# Pairing a two-helix minibinder with an arginine-studded helical face

The target is a DUF222 domain-containing protein from Ornithinimicrobium. The site is built from helices and poses a mixed chemical problem. M142, V143 and F147 offer a greasy strip, small residues such as A108, A115 and T139 leave shallow ground around it, and charged residues break up the surface: R146 and R153 are positive, D104 and D157 negative. A binder has to cover the strip and answer the charges together.

Structures and outcomes alike are computed, not measured: the effect of each change is inferred from how a structure prediction model rates the interface.

Target sequence: MSASPSAPVSANQPDRPRNLTRGDLQHVVAIVTTALAGLQRDLQAWVLLVDDLADERVLVDQAEDLRRRLRDTAAHTRQLCDTARLYLPDDRDHRTVPVARLVDALVAAATSLHAASHAMSPAASALCHQGQLAPTLSTCGMVATRFLATATRATQDAENGVNDHRTHHVGSQTATPRLRLVHGVDGHR

The starting binder is a 63-residue minibinder. Its helix 1 lays A11, Y12, H15, S18 and I22 along the greasy strip. Its helix 2 brings Y35 to A108, R153, A154 and D157, and E39 and E42 to R146. This is the first template; each variant is compared with the template of the moment.

Starting binder sequence: MRKLSPERRKAYRQHLRSSLKILKNVPKGSAGYRYIQEEIEEIKQLLKESRGDDDDDDDDDLL

Folding the sequences together gives this model.
């Protein structure tokens, strides 16, 4: 009576573009959200250390680490977007509009992450600025914090869009394997 | 409206300048343009509301 769905269905046919499932969209957003949470925590901690006038050499080294992590996270987010685009169907398909909007929002998050990384550049190279280290660090921290908040807002909007799409498209999943993209040692745990 | 310290005011000016530069390279119809434009408008409002009689050059001239 009931046909088994265990037969090789569309989820096992990677030769052509396919729609992303809601699980794939949730996974992409979760990767970026998790990275943002770590960066927000660590940038906030750095800003507090600047306020406490911690060792300037430590602050500059940590600023370089934060700058690099922000840059790398922006690149990883763009890579996730590029990968997700491989699964976008024809733009005329109304069922794909939420995926395109999600990708557009995550590109915005990547842009803001890159901006936050650039905002940290003067702090990361403060040894070249001679004599004005503390004001430079404070300014960099504030600007980077606001760009990181923008990235978080864009990612939250993407998450909200996925949740709304889930409500309207229950059962549209085709048993597609989760989209997986792992970069660098940061993904090990 | 609370007045901003000179340091925070300078940091907001730097943020506004950086945001304007980003807009030059971001497609106007994209979500990224809207997010950065919203940030620009918020920073402009903060600078406007925090302006005092002793303010000289204002970032309003950046537009």
């Amino acid at each position: 009576m009931s046909a088994s769905p265990s037969a090789p269905v569309s989820a096992n046919q990677p030769d052509r573009p396919r729609n992303l499932t809601r699980g794939d969209l949730q996974h992409v957003v979760a990767i970026v959200t998790t990275a943002l949470a770590g960066l927000q925590r660590d940038l906030q901690a750095w800003v507090l250390l600047v306020d406490d006038l911690a060792d300037e050499r430590v602050l500059v080294d940590q600023a370089e680490d934060l700058r690099r992590r922000l840059r790398d996270t922006a690149a990883h987010t763009r890579q996730l977007c590029d990968t997700a685009r491989l699964y976008l169907p024809d733009d005329r398909d109304h069922r794909t509009v939420p995926v395109a909007r999600l990708v557009d929002a995550l590109v915005a998050a990547a842009t803001s992450l890159h901006a936050a990384s650039h905002a940290m550049s003067p702090a990361a190279s403060a040894l070249c600025h001679q004599g004005q280290l503390a004001p430079t660090l404070s300014t960099c921290g504030m600007v980077a914090t606001r760009f990181l908040a923008t990235a978080t807002r864009a990612t939250q909007d993407a998450e909200n869009g996925v949740n709304d799409h889930r409500t309207h498209h229950v059962g549209s999943q085709t048993a597609t394997p989760r989209l997986r993209l792992v970069h660098g040692v940061d993904g090990h745990r | 409206m609370r007045k901003l310290s000179p340091e925070r005011r300078k940091a907001y000016r730097q943020h506004l300048r950086s945001s304007l530069k980003i807009l030059k390279n971001v497609p106007k119809g994209s979500a990224g343009y809207r997010y950065i434009q919203e940030e620009i408008e918020e920073i402009k409002q903060l600078l406007k509301e925090s302006r005092g009689d002793d303010d000289d050059d204002d970032d309003d001239d950046l537009l």

## E39D

When E39D is introduced into the template, predicted binding to the target improves. Position 39 is on helix 2 of the binder, where E39 forms a salt bridge with the target's R146. D39 keeps that bridge and also rests against the arginine, while Y12 of the binder gives up its contact with M142. Aspartate carries the same charge on a shorter side chain, which probably suits the space beside R146. The change is carried forward, so the template now has D39.

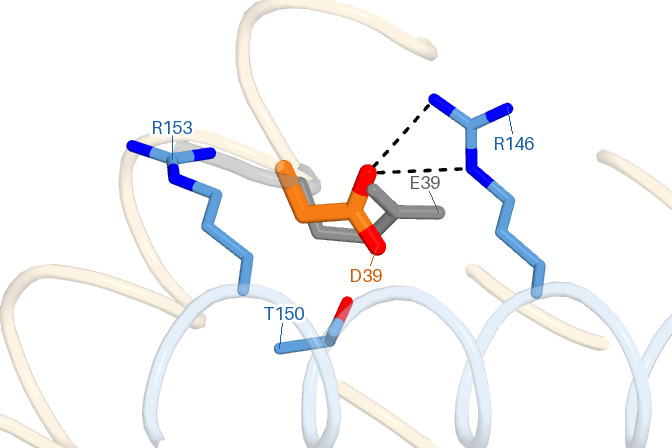
E39D, with the old side chain in gray, the new one in orange and target residues R146, T150 and R153 in blue. The close-ups each come from a single predicted structure, whose polar contacts are dashed; the text follows the consensus of the predictions, so the two can differ.

## Y35P

The Y35P variant is predicted to engage the target far less strongly than the template does. Y35, on helix 2 of the binder, lies against A108, R153, A154 and D157 of the target and hydrogen-bonds to D157. With P35 the model no longer settles on a dependable placement, so no new contacts can be read. Proline removes the aromatic ring and the hydroxyl together and is a poor fit within a helix, a likely reason for the loss. The template stays as it was.

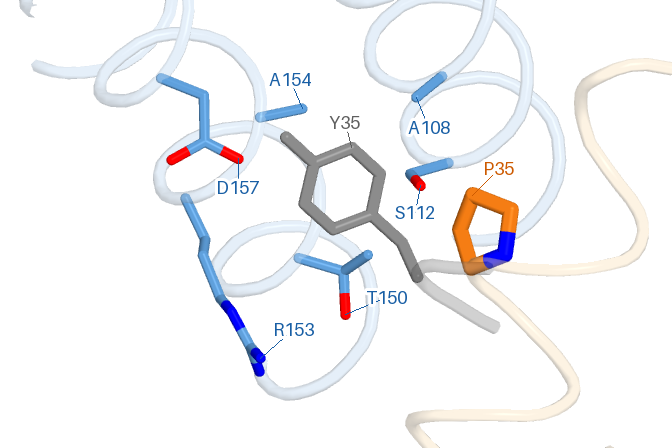
Y35P beside target residues A108, S112, T150, R153, A154 and D157.

## S19I

The S19I variant is scored, and the predicted verdict is strongly detrimental. S19, on helix 1 of the binder, only grazes the target's F147. I19 reaches further, touching both A115 and F147, and D39 of the binder gains a hydrogen bond to T150. On paper the interface has grown, so the listed contacts do not explain the drop. The bulkier side chain may simply crowd a place that serine fits. S19 is kept.

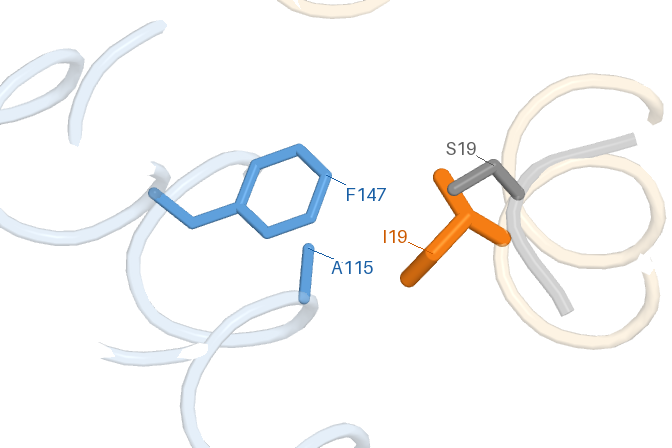
S19I beside target residues A115 and F147, with the old binder laid onto the new pose.

## H15L

What happens to predicted binding with H15L is that it goes down sharply. H15 sits mid-interface on helix 1 of the binder, against V143, R146 and F147 of the target. L15 is greasy enough for V143 and F147, yet the variant has no placement the model trusts. Leucine lacks the flat ring that histidine can set against an arginine and a phenylalanine, and that may be what is missed. The template keeps H15.

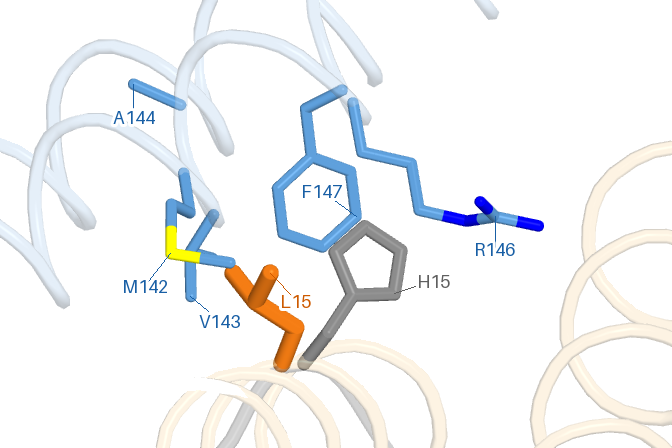
H15L beside target residues M142, V143, A144, R146 and F147, with the variant laid onto the earlier design's pose.

## Q14E

Entry for Q14E: relative to the template, predicted binding persists essentially unchanged. Q14, on helix 1 of the binder, lies against the target's V143, and E14 does the same. The two side chains are nearly equal in size, and V143 has no charge to favor or oppose the new one, so a neutral result is reasonable. With no gain to carry forward, Q14 remains.

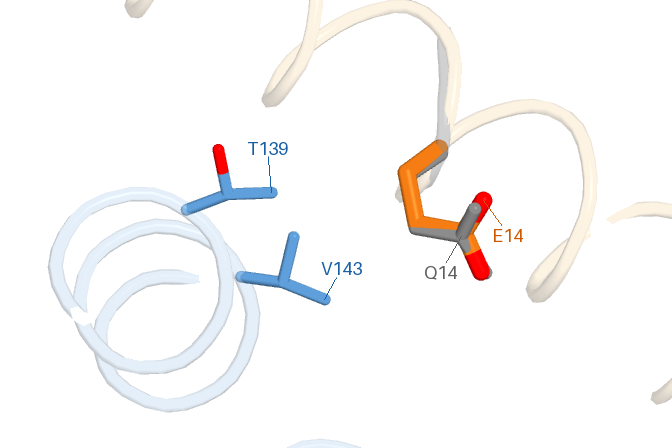
Q14E beside target residues T139 and V143.

## D39R

After D39R, the binder is predicted to hold on to the target much more loosely than the template does. D39 lies against the target's R146 and forms a salt bridge with it. R39 still touches R146, adds F147 and hydrogen-bonds to T150, but it also comes close to R153, and the whole pose shifts. Putting a positive charge among the target's arginines likely costs more than the extra contacts return. D39 stays in the template.

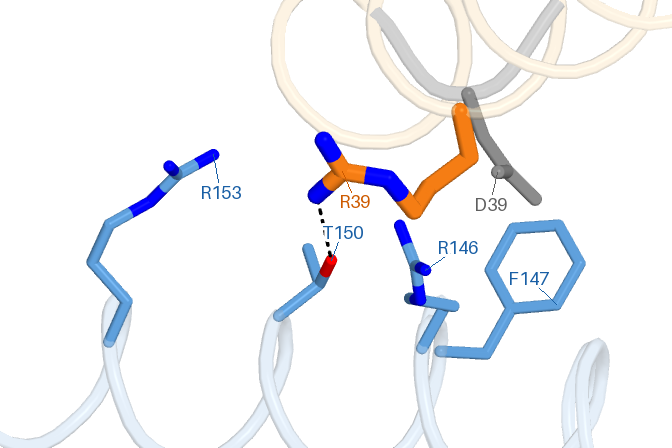
D39R beside target residues R146, F147, T150 and R153, with the old binder laid onto the new pose.

## V26H

When V26H is introduced into the template, predicted binding is weakened severely. V26 is in the loop between the binder's helices and makes only slight contact with the target's T111. H26 presses more fully on T111, but A31 of the binder loses its backbone hydrogen bond to D104. The larger, more polar ring may disturb the loop enough to cost that bond. V26 is retained.

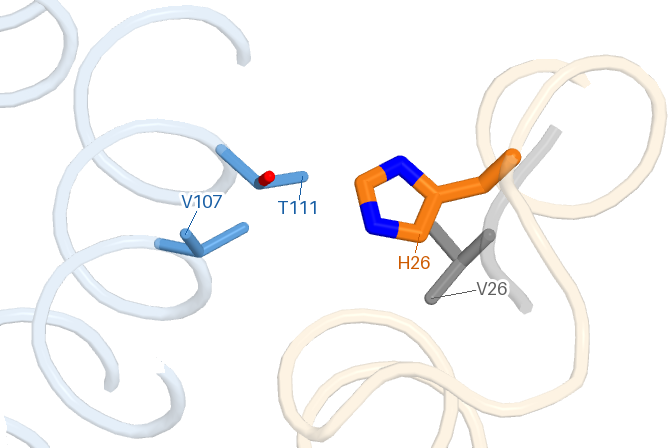
V26H beside target residues V107 and T111.

## Y12R

The Y12R variant is predicted to engage the target far less strongly than the template does. Y12, on helix 1 of the binder, has only a light contact with the target's R146 in this template. R12 leaves the model without a reliable pose. Arginine facing arginine invites repulsion where an aromatic ring had been tolerated, which is the simplest inference. The template keeps Y12.

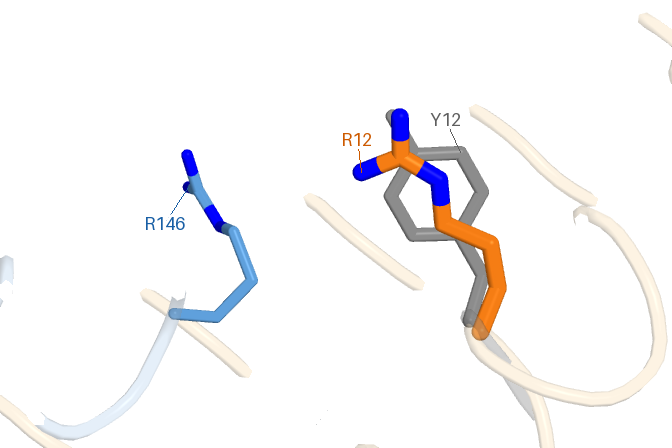
Y12R beside target residue R146.

## R8K, H15F, D39E, D58P

The R8K, H15F, D39E, D58P variant is scored, and the predicted verdict is strongly detrimental. On helix 1 of the binder, K8 keeps R8's contact with the target's M142, while F15 keeps R146 and F147 but loses V143. On helix 2, E39 bridges both R146 and R153 and touches T150, where D39 had bridged R146 alone. Position 58 has no steady contact before or after. The contacts do not account for so large a fall, and with four changes made together none can be singled out. All four are set aside.

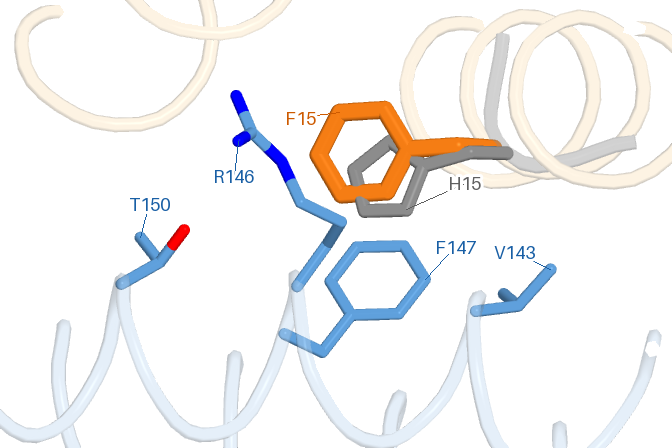
H15F beside target residues V143, R146, F147 and T150.

## L46M

What happens to predicted binding with L46M is that it stays put. L46, toward the end of the binder's helix 2, only brushes the target's R146, and M46 does likewise. Both side chains are nonpolar and similar in size, and the position is at the edge of the contact, so little is at stake. L46 remains in the template.

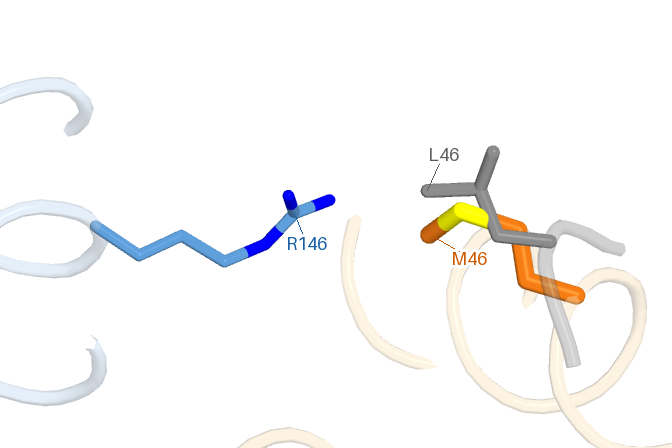
L46M beside target residue R146.

## S30H

Entry for S30H: relative to the template, predicted binding deteriorates badly. S30 is in the binder's loop, just before helix 2, and has slight contact with the target's D104. With H30 there is no pose firm enough to interpret. Histidine could in principle suit an acidic neighbor, so the contacts give no clear reason; its greater size at a tight turn is one possibility. S30 is kept.

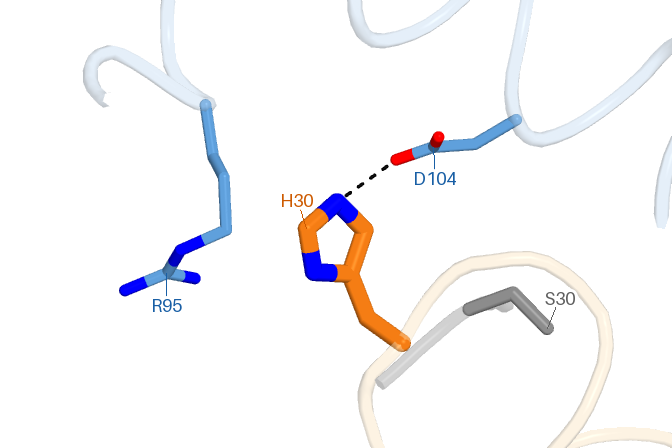
S30H beside target residues R95 and D104.

## S18I, A31L, G32N, L46R

After S18I, A31L, G32N and L46R, the binder is predicted to hold on to the target about as tightly as the template does. Several contacts grow: I18 adds H118 and A119 to F147, L31 reaches R101 and A105 as well as D104, and N32 touches A108 and T111 and hydrogen-bonds to T111. Others go: A31's backbone hydrogen bond to D104, D39's salt bridge with R146 and I43's contact with R146. R46 touches nothing steadily. Added nonpolar contact and lost polar pairing may roughly cancel, though the separate effects are hidden. The template is unchanged.

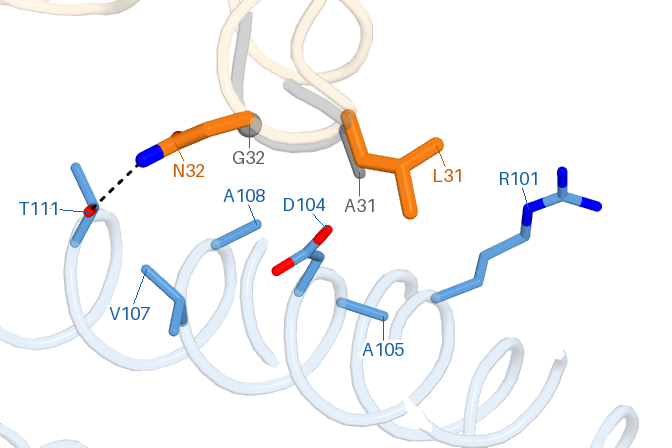
A31L and G32N beside target residues R101, D104, A105, V107, A108 and T111.

## Q14N, H15K, E38P, E42K

When Q14N, H15K, E38P and E42K are introduced into the template, predicted binding is weakened severely. In the template, Q14 touches the target's V143, H15 covers V143, R146 and F147, E38 bridges R153 and E42 bridges R146. The variant has no trustworthy pose. Two lysines arrive near R146 while two acids disappear, so charge is the likely trouble, although the share of each change is unknown. None is adopted.

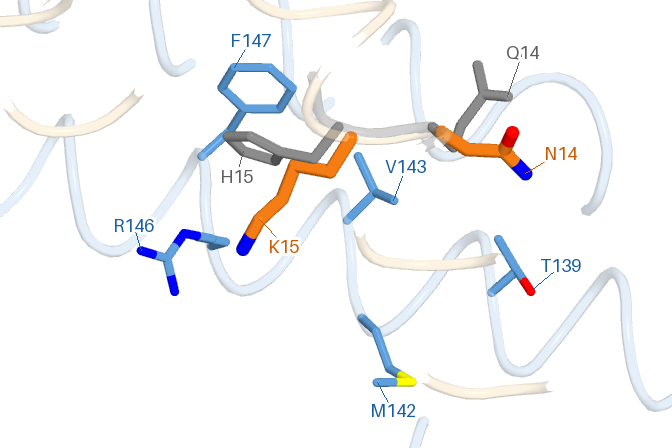
H15K and Q14N beside target residues T139, M142, V143, R146 and F147, with the variant laid onto the earlier design's pose.

## E7T, H15F, S18M, I36F

The E7T, H15F, S18M, I36F variant is predicted to engage the target more strongly than the template does. On helix 1 of the binder, T7 settles on S138 and T139, where E7 had little contact; F15 keeps all of H15's contacts, with V143, R146 and F147; and M18 extends S18's contact with F147 to A115, H118 and A119. On helix 2, F36 covers T111 and S112, which I36 hardly reached. D39 gives up its bridge to R146 and gains a hydrogen bond to T150. More nonpolar surface against the greasy strip is a plausible reason, but the gain belongs to the set. All four changes enter the template.

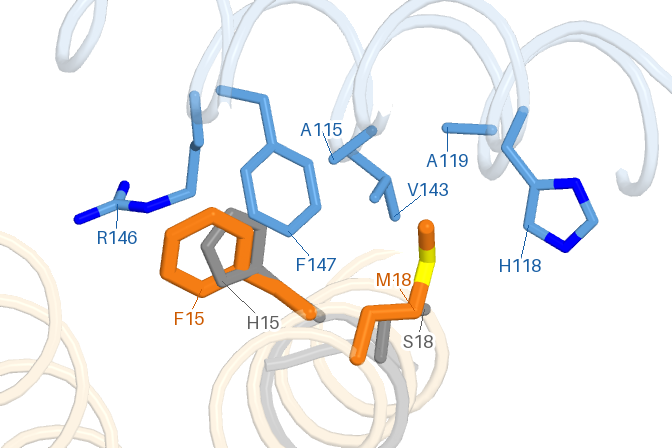
H15F and S18M beside target residues A115, H118, A119, V143, R146 and F147.

## A11M, Y35R, D39H, E42Q

The A11M, Y35R, D39H, E42Q variant is scored, and the predicted verdict is strongly detrimental. In the template, A11 of the binder fits against T139 and M142 of the target. Y35 contacts A108, A154 and D157, with hydrogen bonds to D157 and, through its backbone, to R153. D39 pairs with T150 and R153, and E42 bridges R146. None of this survives in a dependable pose. Losing two acids that face arginines probably matters, but the changes cannot be separated. The template stands.

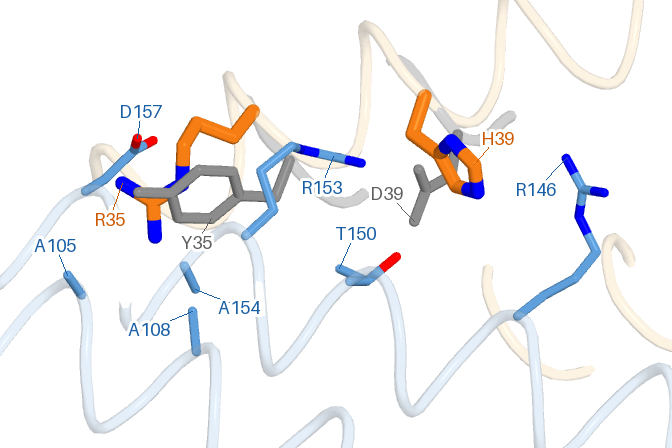
Y35R and D39H beside target residues A105, A108, R146, T150, R153, A154 and D157, with the variant laid onto the earlier design's pose.

## F15R, S19Q, A31D, E38F

What happens to predicted binding with F15R, S19Q, A31D and E38F is that it goes down sharply. In the template, F15 of the binder covers V143, R146 and F147 of the target, S19 grazes F147, A31 meets D104 with a backbone hydrogen bond, and E38 bridges R153. The variant has no pose to rely on. R15 would face R146 and D31 would face D104, so like charges are a likely cause, with individual shares unknown. The template is kept.

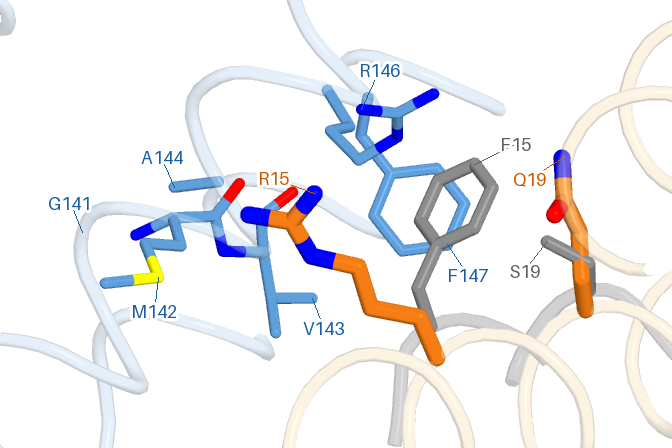
F15R and S19Q beside target residues G141, M142, V143, A144, R146 and F147, with the variant laid onto the earlier design's pose.

## The best design

The best design overall is the template that carries E39D together with E7T, H15F, S18M and I36F. It is predicted to bind far better than the starting binder; whether it binds in reality is unknown.

Final binder sequence: MRKLSPTRRKAYRQFLRMSLKILKNVPKGSAGYRYFQEDIEEIKQLLKESRGDDDDDDDDDLL

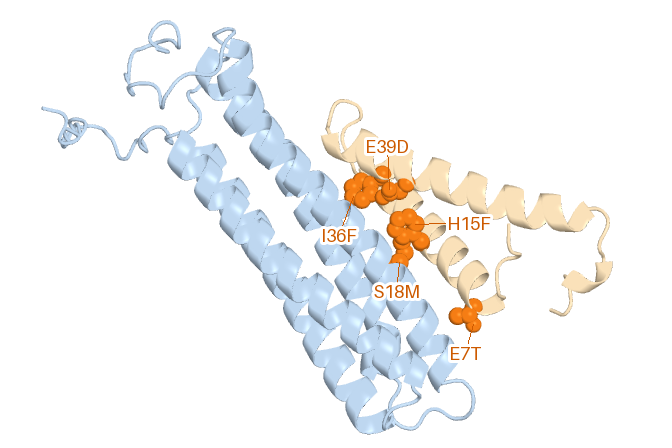
The whole final complex, target in pale blue and binder in pale orange, with the side chains that differ from the start as orange spheres.

## What this target wants from a binder

The predictions favor a binder whose helix 1 covers M142, V143 and F147 and whose helix 2 answers the arginines. At position 15 an aromatic side chain looks best: leucine fails alone, and lysine and arginine fail in sets. Phenylalanine appears in one set that falls and one that gains, so its own worth is unproven. Position 18 accepts larger nonpolar side chains, with methionine in the improved set and isoleucine in a neutral one. Phenylalanine at 36 and threonine at 7 share the improved set's credit.

Position 39 wants a short acid near R146, T150 and R153; arginine there is clearly unfavorable. Acids at 38 and 42 pair with R153 and R146, though their replacements were tried only in sets. Y35 should stay, since proline fails alone and arginine fails in company. Y12 should not become arginine.

Small or modest residues are favored at S19, V26 and S30, where bulkier single changes are predicted to hurt. Positions 14 and 46 tolerate close substitutes but offer no gain. Above all, avoid placing positive charge beside R146 and R153, and do not take a longer list of contacts as proof of a better interface.